Biochemist: The target is FlgN from Planctomycetota, possibly just one domain of the protein, and the binder is a 63-residue minibinder.

Target sequence: MSTQIDDALIELTCQLRNQYQELNEIVDQMLQESHFTVDQLSERIKGIKELESRLAPLRDDFRASNSVAPSVIRDPTDETIELVKNLLPKLAQLEKSTVEAANRLFPKIQESVRAVQMQRAYGSRSSSR

Starting binder: MDSSERSDERLDEAEEKYDKSKRILKKASSLSEEEIEAITAGPAATFINAARAFFIDRLEQLL

Backbone model:
Amino acid sequence: MSTQIDDALIELTCQLRNQYQELNEIVDQMLQESHFTVDQLSERIKGIKELESRLAPLRDDFRASNSVAPSVIRDPTDETIELVKNLLPKLAQLEKSTVEAANRLFPKIQESVRAVQMQRAYGSRSSSR
Amino acid sequence: MDSSERSDERLDEAEEKYDKSKRILKKASSLSEEEIEAITAGPAATFINAARAFFIDRLEQLL
């Protein structure tokens, strides 16, 4: 009679918690580095969206069964909630750090951007030289 | 369109803009990774902000 608690629902709920844990670690690392890209953040968010698409129908089926949420679902869900709460201020700080780094390097970057823009004008036309 | 779909679209648009900017600059090849990071900071910050909105919506769904 544990068929109302699908093994897949349990496994994917735990995987989602793990993805949010990894995401927090990625953002922590980005906040500590002076130079970073958002590629790892983007990749992890795509993984979370993929898990969510698999979880949605399983969660709908669970709710339709009127089952009470057991600890094997509730506990990792509570952990995920806490991880997301912790993530939000880290992302706010990361946004600020990204803008501040660019502003600090602005004079050097403006020279480089001008050179690239002349090289990459629509269709990579160097004829404007 | 509900707020969840809007936040997903906003995030997707911000990611595409960031990826396009980075791809164009890498083809120029005259720039260091530090310079590319600094030049793409606007699109990156927009992506991070959109990610915050995405996760606020996810938090609301979990609660």
């Amino acid at each position: 009679m544990s068929t109302q608690i699908d093994d897949a629902l349990i496994e994917l709920t735990c995987q989602l918690r793990n993805q949010y844990q990894e995401l927090n670690e990625i953002v922590d690392q980005m906040l500590q580095e002076s130079h970073f890209t958002v590629d790892q953040l983007s990749e992890r968010i795509k993984g979370i969206k993929e898990l969510e698409s698999r979880l949605a129908p399983l969660r709908d089926d669970f709710r339709a069964s009127n089952s009470v949420a057991p600890s094997v679902i509730r506990d990792p869900t509570d952990e995920t909630i806490e991880l997301v709460k912790n993530l939000l201020p880290k992302l706010a700080q990361l946004e600020k750090s990204t803008v501040e780094a660019a502003n600090r390097l602005f004079p050097k970057i403006q020279e480089s951007v001008r050179a690239v823009q002349m090289q990459r004008a629509y269709g990579s036309r160097s004829s404007s030289r | 369109m509900d707020s969840s779909e809007r936040s997903d679209e906003r995030l997707d648009e911000a990611e595409e803009k960031y990826d396009k900017s980075k791809r164009i600059l890498k083809k120029a090849s005259s720039l260091s990774e530090e310079e590319i990071e600094a030049i793409t900071a606007g699109p990156a910050a927009t992506f991070i902000n959109a990610a915050r909105a995405f996760f606020i919506d996810r938090l609301e769904q979990l609660l």

What is the site like?

Structural biologist: It is mostly helical, with nonpolar target residues such as Val38, Ile45, Leu88 and Leu91 among charged ones such as Lys49, Glu52 and Glu95. The binder meets it with two helices. All structures and binding effects here are computed, not measured, and may be mistaken.

Biochemist: Call the best binder so far the parent. How would it fare with alanine 41 to phenylalanine, alanine 51 to asparagine and phenylalanine 55 to isoleucine?

Structural biologist: Likely far worse, with no reliable bound arrangement. In the parent, binder Phe55 in helix 2 nestles among target Tyr20, Leu23, Ile45, Ile48, Leu87 and Leu91. Losing that ring may hurt, as may placing polar Asn51 beside this greasy patch.

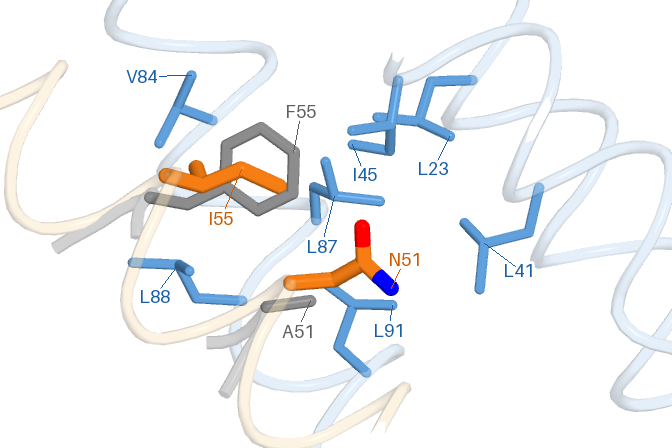
Phenylalanine 55 to isoleucine and alanine 51 to asparagine near target Leu23, Ile45 and Leu91, with old side chains gray, new ones orange and target residues blue. The close-ups each come from a single predicted structure, whose polar contacts are dashed; only those that persist from model to model count as bonds in the text.

Biochemist: True or false: alanine 38 to phenylalanine would outperform the parent.

Structural biologist: False, they are predicted to tie. Binder Ala38 grazes target Ala102 and Ile109. The ring covers both, plus Leu105 and Phe106, without evident benefit.

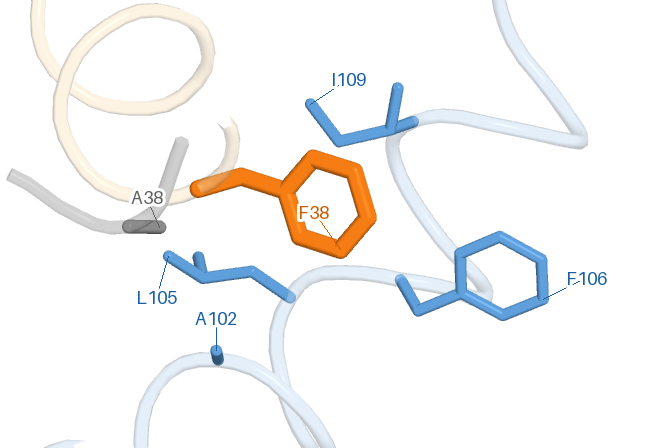
Alanine 38 to phenylalanine beside target Ala102, Leu105, Phe106 and Ile109.

Biochemist: How would you classify glutamate 34 to aspartate, alanine 41 to lysine and phenylalanine 47 to leucine together?

Structural biologist: Neutral, by prediction. Binder Asp34 lets go of target His35, and Leu47 only brushes target Val38, Leu41 and Ser42, where the ring packed. Binder Lys41 reaches beyond target Thr98 to Ala101 and Ala102, perhaps compensating.

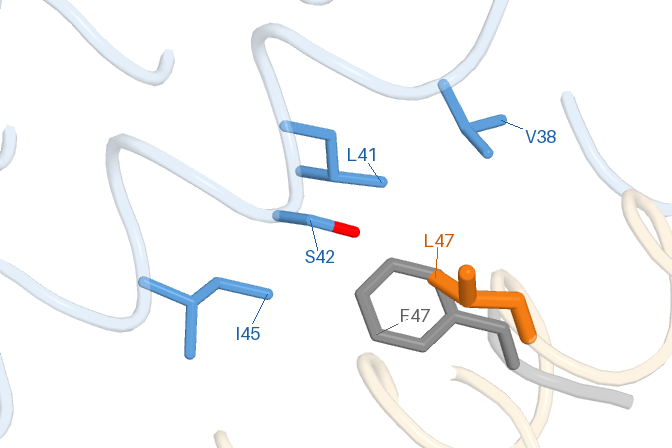
Phenylalanine 47 to leucine beside target Val38, Leu41, Ser42 and Ile45.

Biochemist: Should phenylalanine 47 to tyrosine enhance or reduce affinity?

Structural biologist: It is expected to do neither. The ring loses target Ile45 but still rests on Val38, Leu41 and Ser42, so the hydroxyl seems tolerated.

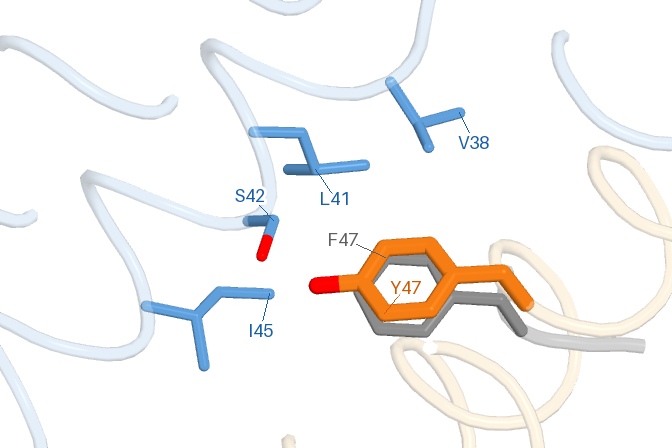
Phenylalanine 47 to tyrosine beside target Val38, Leu41, Ser42 and Ile45.

Biochemist: Would a mutant with alanine 38 to valine, phenylalanine 55 to valine and arginine 58 to phenylalanine bind less well?

Structural biologist: Yes, it is predicted to. Binder Val55 no longer reaches target Leu23, Ile45 or Leu91, and Phe58 cannot keep arginine's salt bridge to target Glu52. New packing by binder Val38 and Phe58 apparently falls short of compensating.

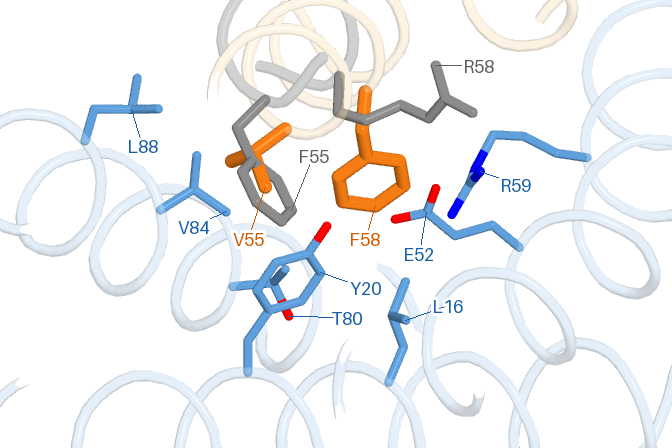
Phenylalanine 55 to valine and arginine 58 to phenylalanine near target Tyr20, Glu52 and Leu88.

Biochemist: What do aspartate 8 to serine, isoleucine 24 to glutamate and asparagine 49 to arginine do to the complex?

Structural biologist: They are predicted to strengthen it, making this mutant the parent. Binder Arg49 turns a hydrogen bond with target Glu95 into a salt bridge. In helix 1, Ser8 hydrogen-bonds to target Lys49, which aspartate only skimmed, while Glu24 finds no steady partner. Binder Arg52 also gains a hydrogen bond to target Leu88's backbone. The charge pairing plausibly helps, but the credit cannot be divided.

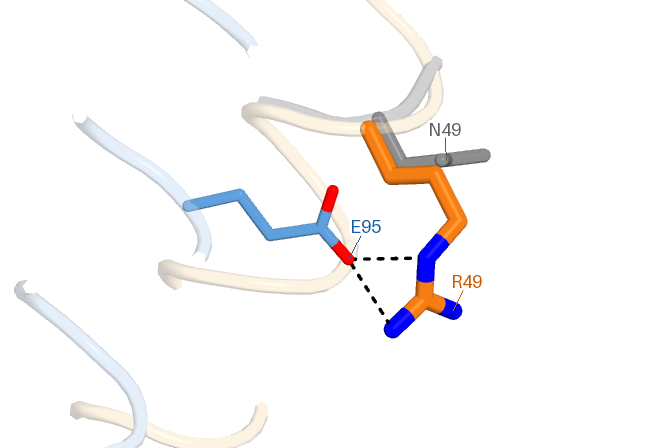
Asparagine 49 to arginine beside target Glu95.

Biochemist: How would this parent fare with glutamate 37 to alanine, phenylalanine 54 to valine and isoleucine 56 to valine?

Structural biologist: Likely worse. Binder Ala37 loses a hydrogen bond to target Phe36's backbone, and Val54 loses touch with target Lys49, though Val56 still meets target Leu88. The shorter side chains probably cover too little.

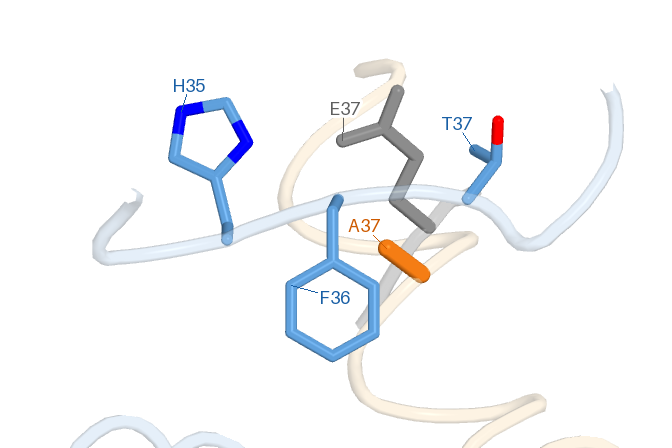
Glutamate 37 to alanine beside target His35, Phe36 and Thr37.

Biochemist: True or false: isoleucine 48 to valine would beat the parent.

Structural biologist: False, a tie is predicted. Binder Val48 gives up target Val38 but retains Leu91, Leu94 and Glu95, which seems sufficient.

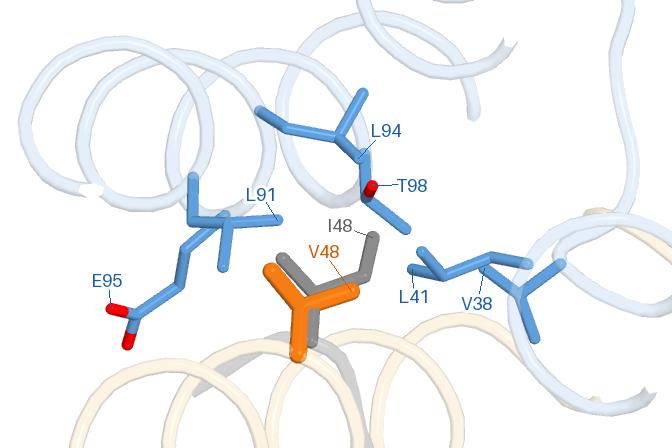
Isoleucine 48 to valine among target Val38, Leu91, Leu94 and Glu95.

Biochemist: Is arginine 58 to lysine enhancing, reducing or neutral?

Structural biologist: Computed to be neutral. Lysine preserves the salt bridge to target Glu52, suggesting that either positive side chain serves.

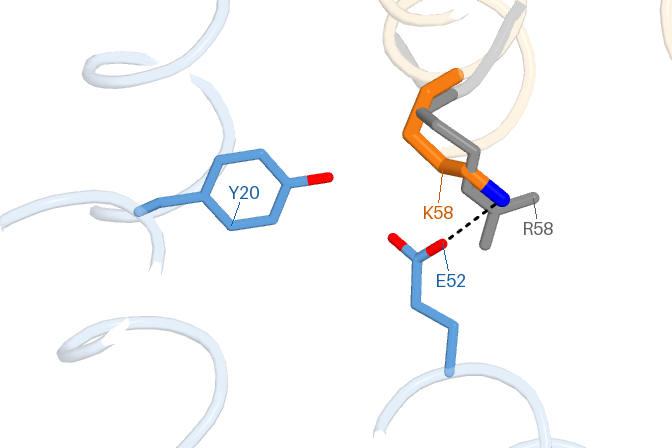
Arginine 58 to lysine beside target Tyr20 and Glu52.

Biochemist: Which way should serine 8 to histidine, glutamate 15 to aspartate and arginine 49 to asparagine move affinity?

Structural biologist: It is expected to fall. Binder Asp15 keeps glutamate's bonds to target Ser42 and Lys46. However, His8 loses the hydrogen bond to target Lys49, and Asn49 the salt bridge to target Glu95. Both came with the earlier gain, so they may matter, though neither is isolated.

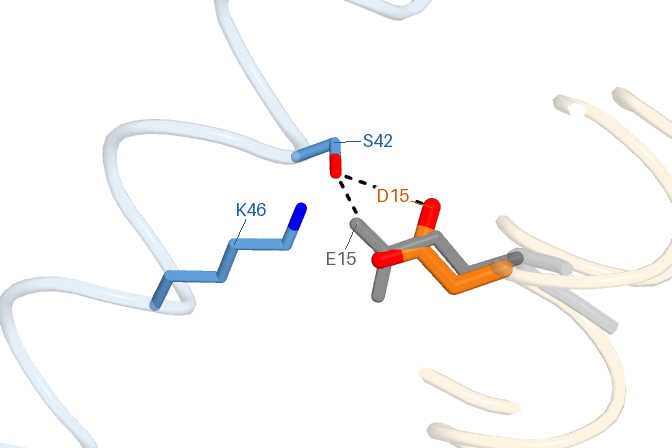
Glutamate 15 to aspartate beside target Ser42 and Lys46.

Biochemist: Would leucine 11 to aspartate, tyrosine 18 to phenylalanine and phenylalanine 55 to tryptophan leave it binding less well?

Structural biologist: Far less well, by prediction, and no trustworthy complex emerges. Tryptophan may overfill the pocket that holds binder Phe55, or Asp11 may put an unwelcome charge near target Ile45. Binder Tyr18, which lies on target Val38, loses only its hydroxyl.

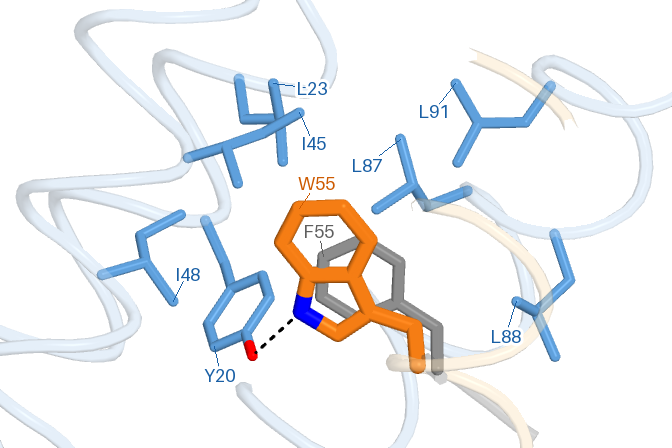
Phenylalanine 55 to tryptophan among target Tyr20, Leu23, Ile45 and Leu91.

Biochemist: What do leucine 11 to glutamine, alanine 41 to histidine and arginine 52 to tyrosine do to the complex?

Structural biologist: They weaken it in the model. Binder Gln11 gains a hydrogen bond to target Lys49, and His41 spreads over target Thr98, Ala101 and Ala102. Binder Tyr52 still packs on target Leu91 and Ala92 but lacks arginine's bond to the Leu88 backbone, one possible cause.

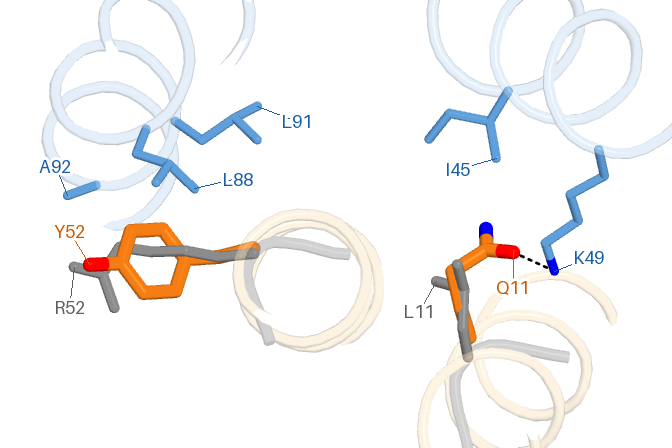
Arginine 52 to tyrosine and leucine 11 to glutamine near target Lys49, Leu88 and Leu91.

Biochemist: Were the binder to carry glutamate 15 to leucine, how would it fare?

Structural biologist: Likely better, and this mutant becomes the parent. In helix 1, the glutamate hydrogen-bonds to target Ser42 and pairs with Lys46, whereas leucine simply packs on Ser42. Perhaps those polar bonds do not repay the cost of stripping water from a carboxylate.

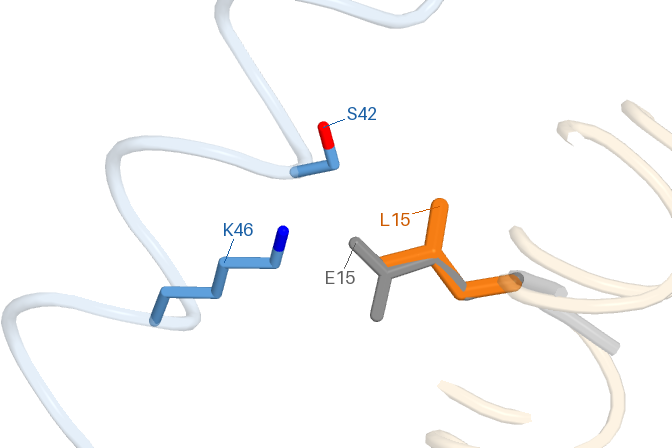
Glutamate 15 to leucine beside target Ser42 and Lys46.

Biochemist: True or false: glutamate 37 to alanine, arginine 52 to serine and phenylalanine 55 to methionine would outperform that parent.

Structural biologist: False, the mutant is predicted to underperform. Binder Ala37 leaves the target's His35 to Thr37 loop, Ser52 loses the bond to target Leu88, and Met55 misses target Leu91. Any of these losses could contribute.

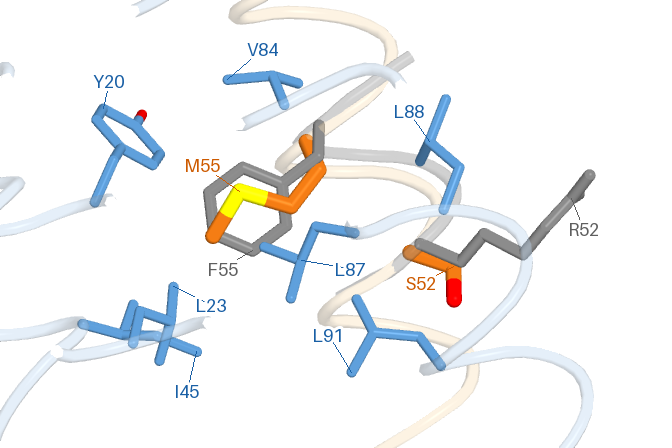
Phenylalanine 55 to methionine and arginine 52 to serine near target Tyr20, Leu88 and Leu91.

Biochemist: How would you classify glutamate 35 to glutamine?

Structural biologist: As neutral in the model. Contact with target Ile109 loosens, so neither that packing nor the charge seems important.

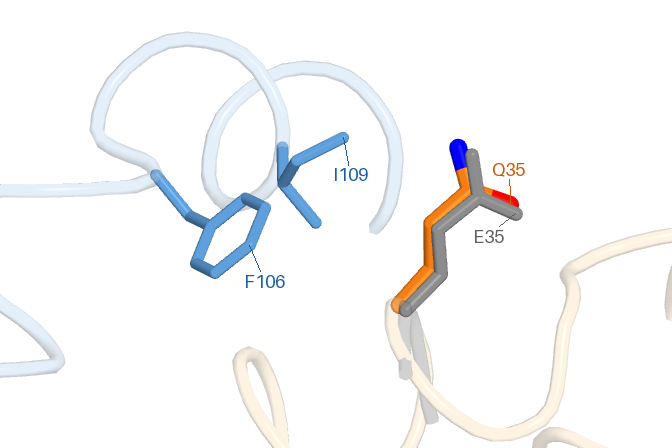
Glutamate 35 to glutamine beside target Phe106 and Ile109.

Biochemist: In this parent, should phenylalanine 47 to tyrosine enhance or reduce affinity?

Structural biologist: Neither is expected. Both rings lie against target Val38, Leu41 and Ser42.

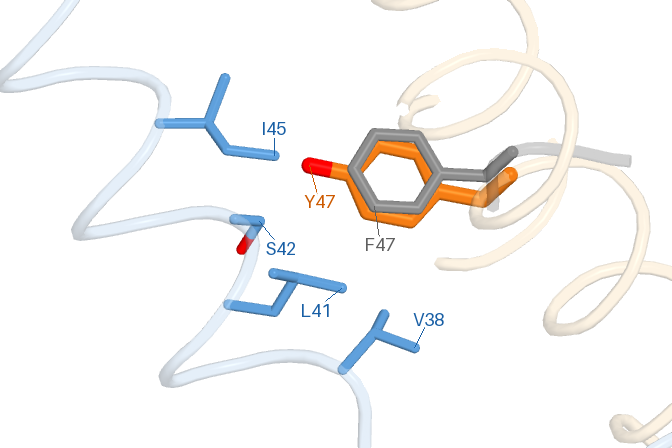
Phenylalanine 47 to tyrosine near target Val38, Leu41 and Ser42.

Biochemist: Would alanine 38 to phenylalanine now bind less well?

Structural biologist: No, probably about as well. Alanine touches target Phe106, while the ring meets Leu105 and Ile109 instead, seemingly an even exchange.

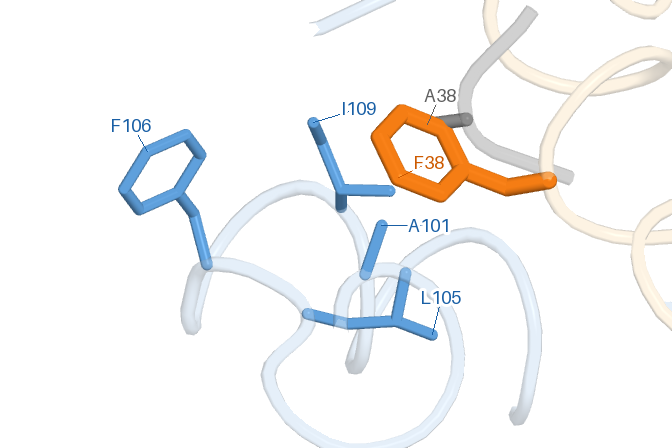
Alanine 38 to phenylalanine near target Leu105, Phe106 and Ile109.

Biochemist: What do serine 8 to tyrosine, glutamate 34 to valine and alanine 38 to histidine do to the complex?

Structural biologist: They are predicted to weaken it. Binder Val34 settles on target His35, and His38 trades target Phe106 for Ile109. Binder Tyr8 loses the hydrogen bond to target Lys49, as histidine did, making it a suspect.

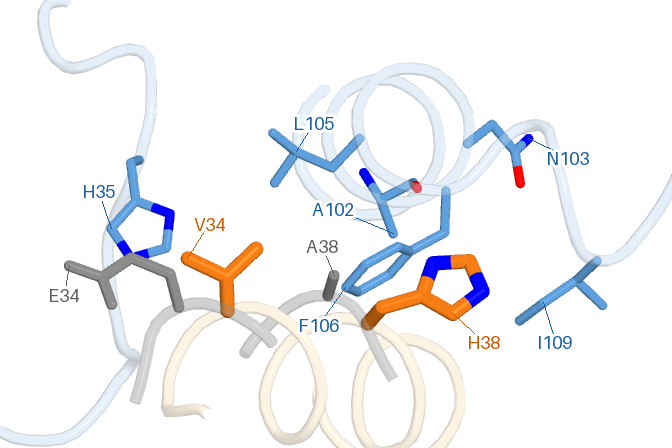
Alanine 38 to histidine and glutamate 34 to valine near target His35, Phe106 and Ile109.

Biochemist: Which binder is best overall?

Structural biologist: The one carrying aspartate 8 to serine, glutamate 15 to leucine, isoleucine 24 to glutamate and asparagine 49 to arginine. It is predicted to bind far better than the start, with a confidently modelled interface where binder Glu24 now pairs with target Arg120.

Its sequence: MDSSERSSERLDEALEKYDKSKRELKKASSLSEEEIEAITAGPAATFIRAARAFFIDRLEQLL

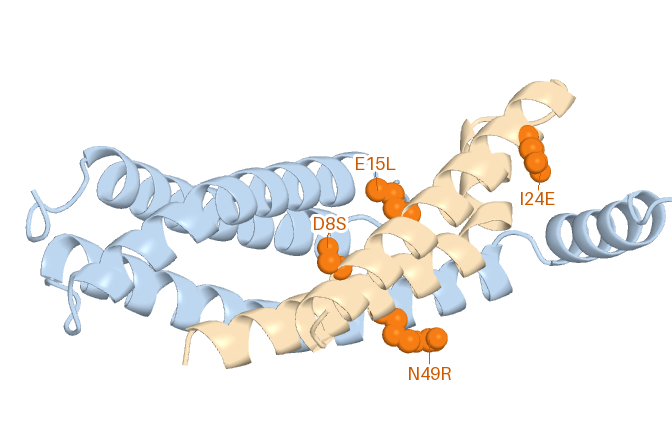
The whole final complex, with the target pale blue, the binder pale orange and side chains that differ from the start as orange spheres.

Biochemist: So what does this target want from a binder?

Structural biologist: The predictions favor a nonpolar core, with binder Phe55 in the pocket around target Tyr20, Leu23, Ile45 and Leu91, an aromatic ring at 47, and isoleucine or valine at 48. At 15, against target Ser42, they prefer leucine to glutamate, the only gain traced to a single substitution.

Around that core they favor binder Ser8 for target Lys49, Arg49 for target Glu95, Arg52 for the backbone of target Leu88, arginine or lysine at 58 for target Glu52, and Glu37 for the loop at target Phe36. Extra bulk at binder position 38 brings no predicted gain.

They argue against replacing binder Phe55 or Arg52, shortening Glu37 or putting a ring at 8, though those substitutions appear only in combinations, so their individual costs remain uncertain.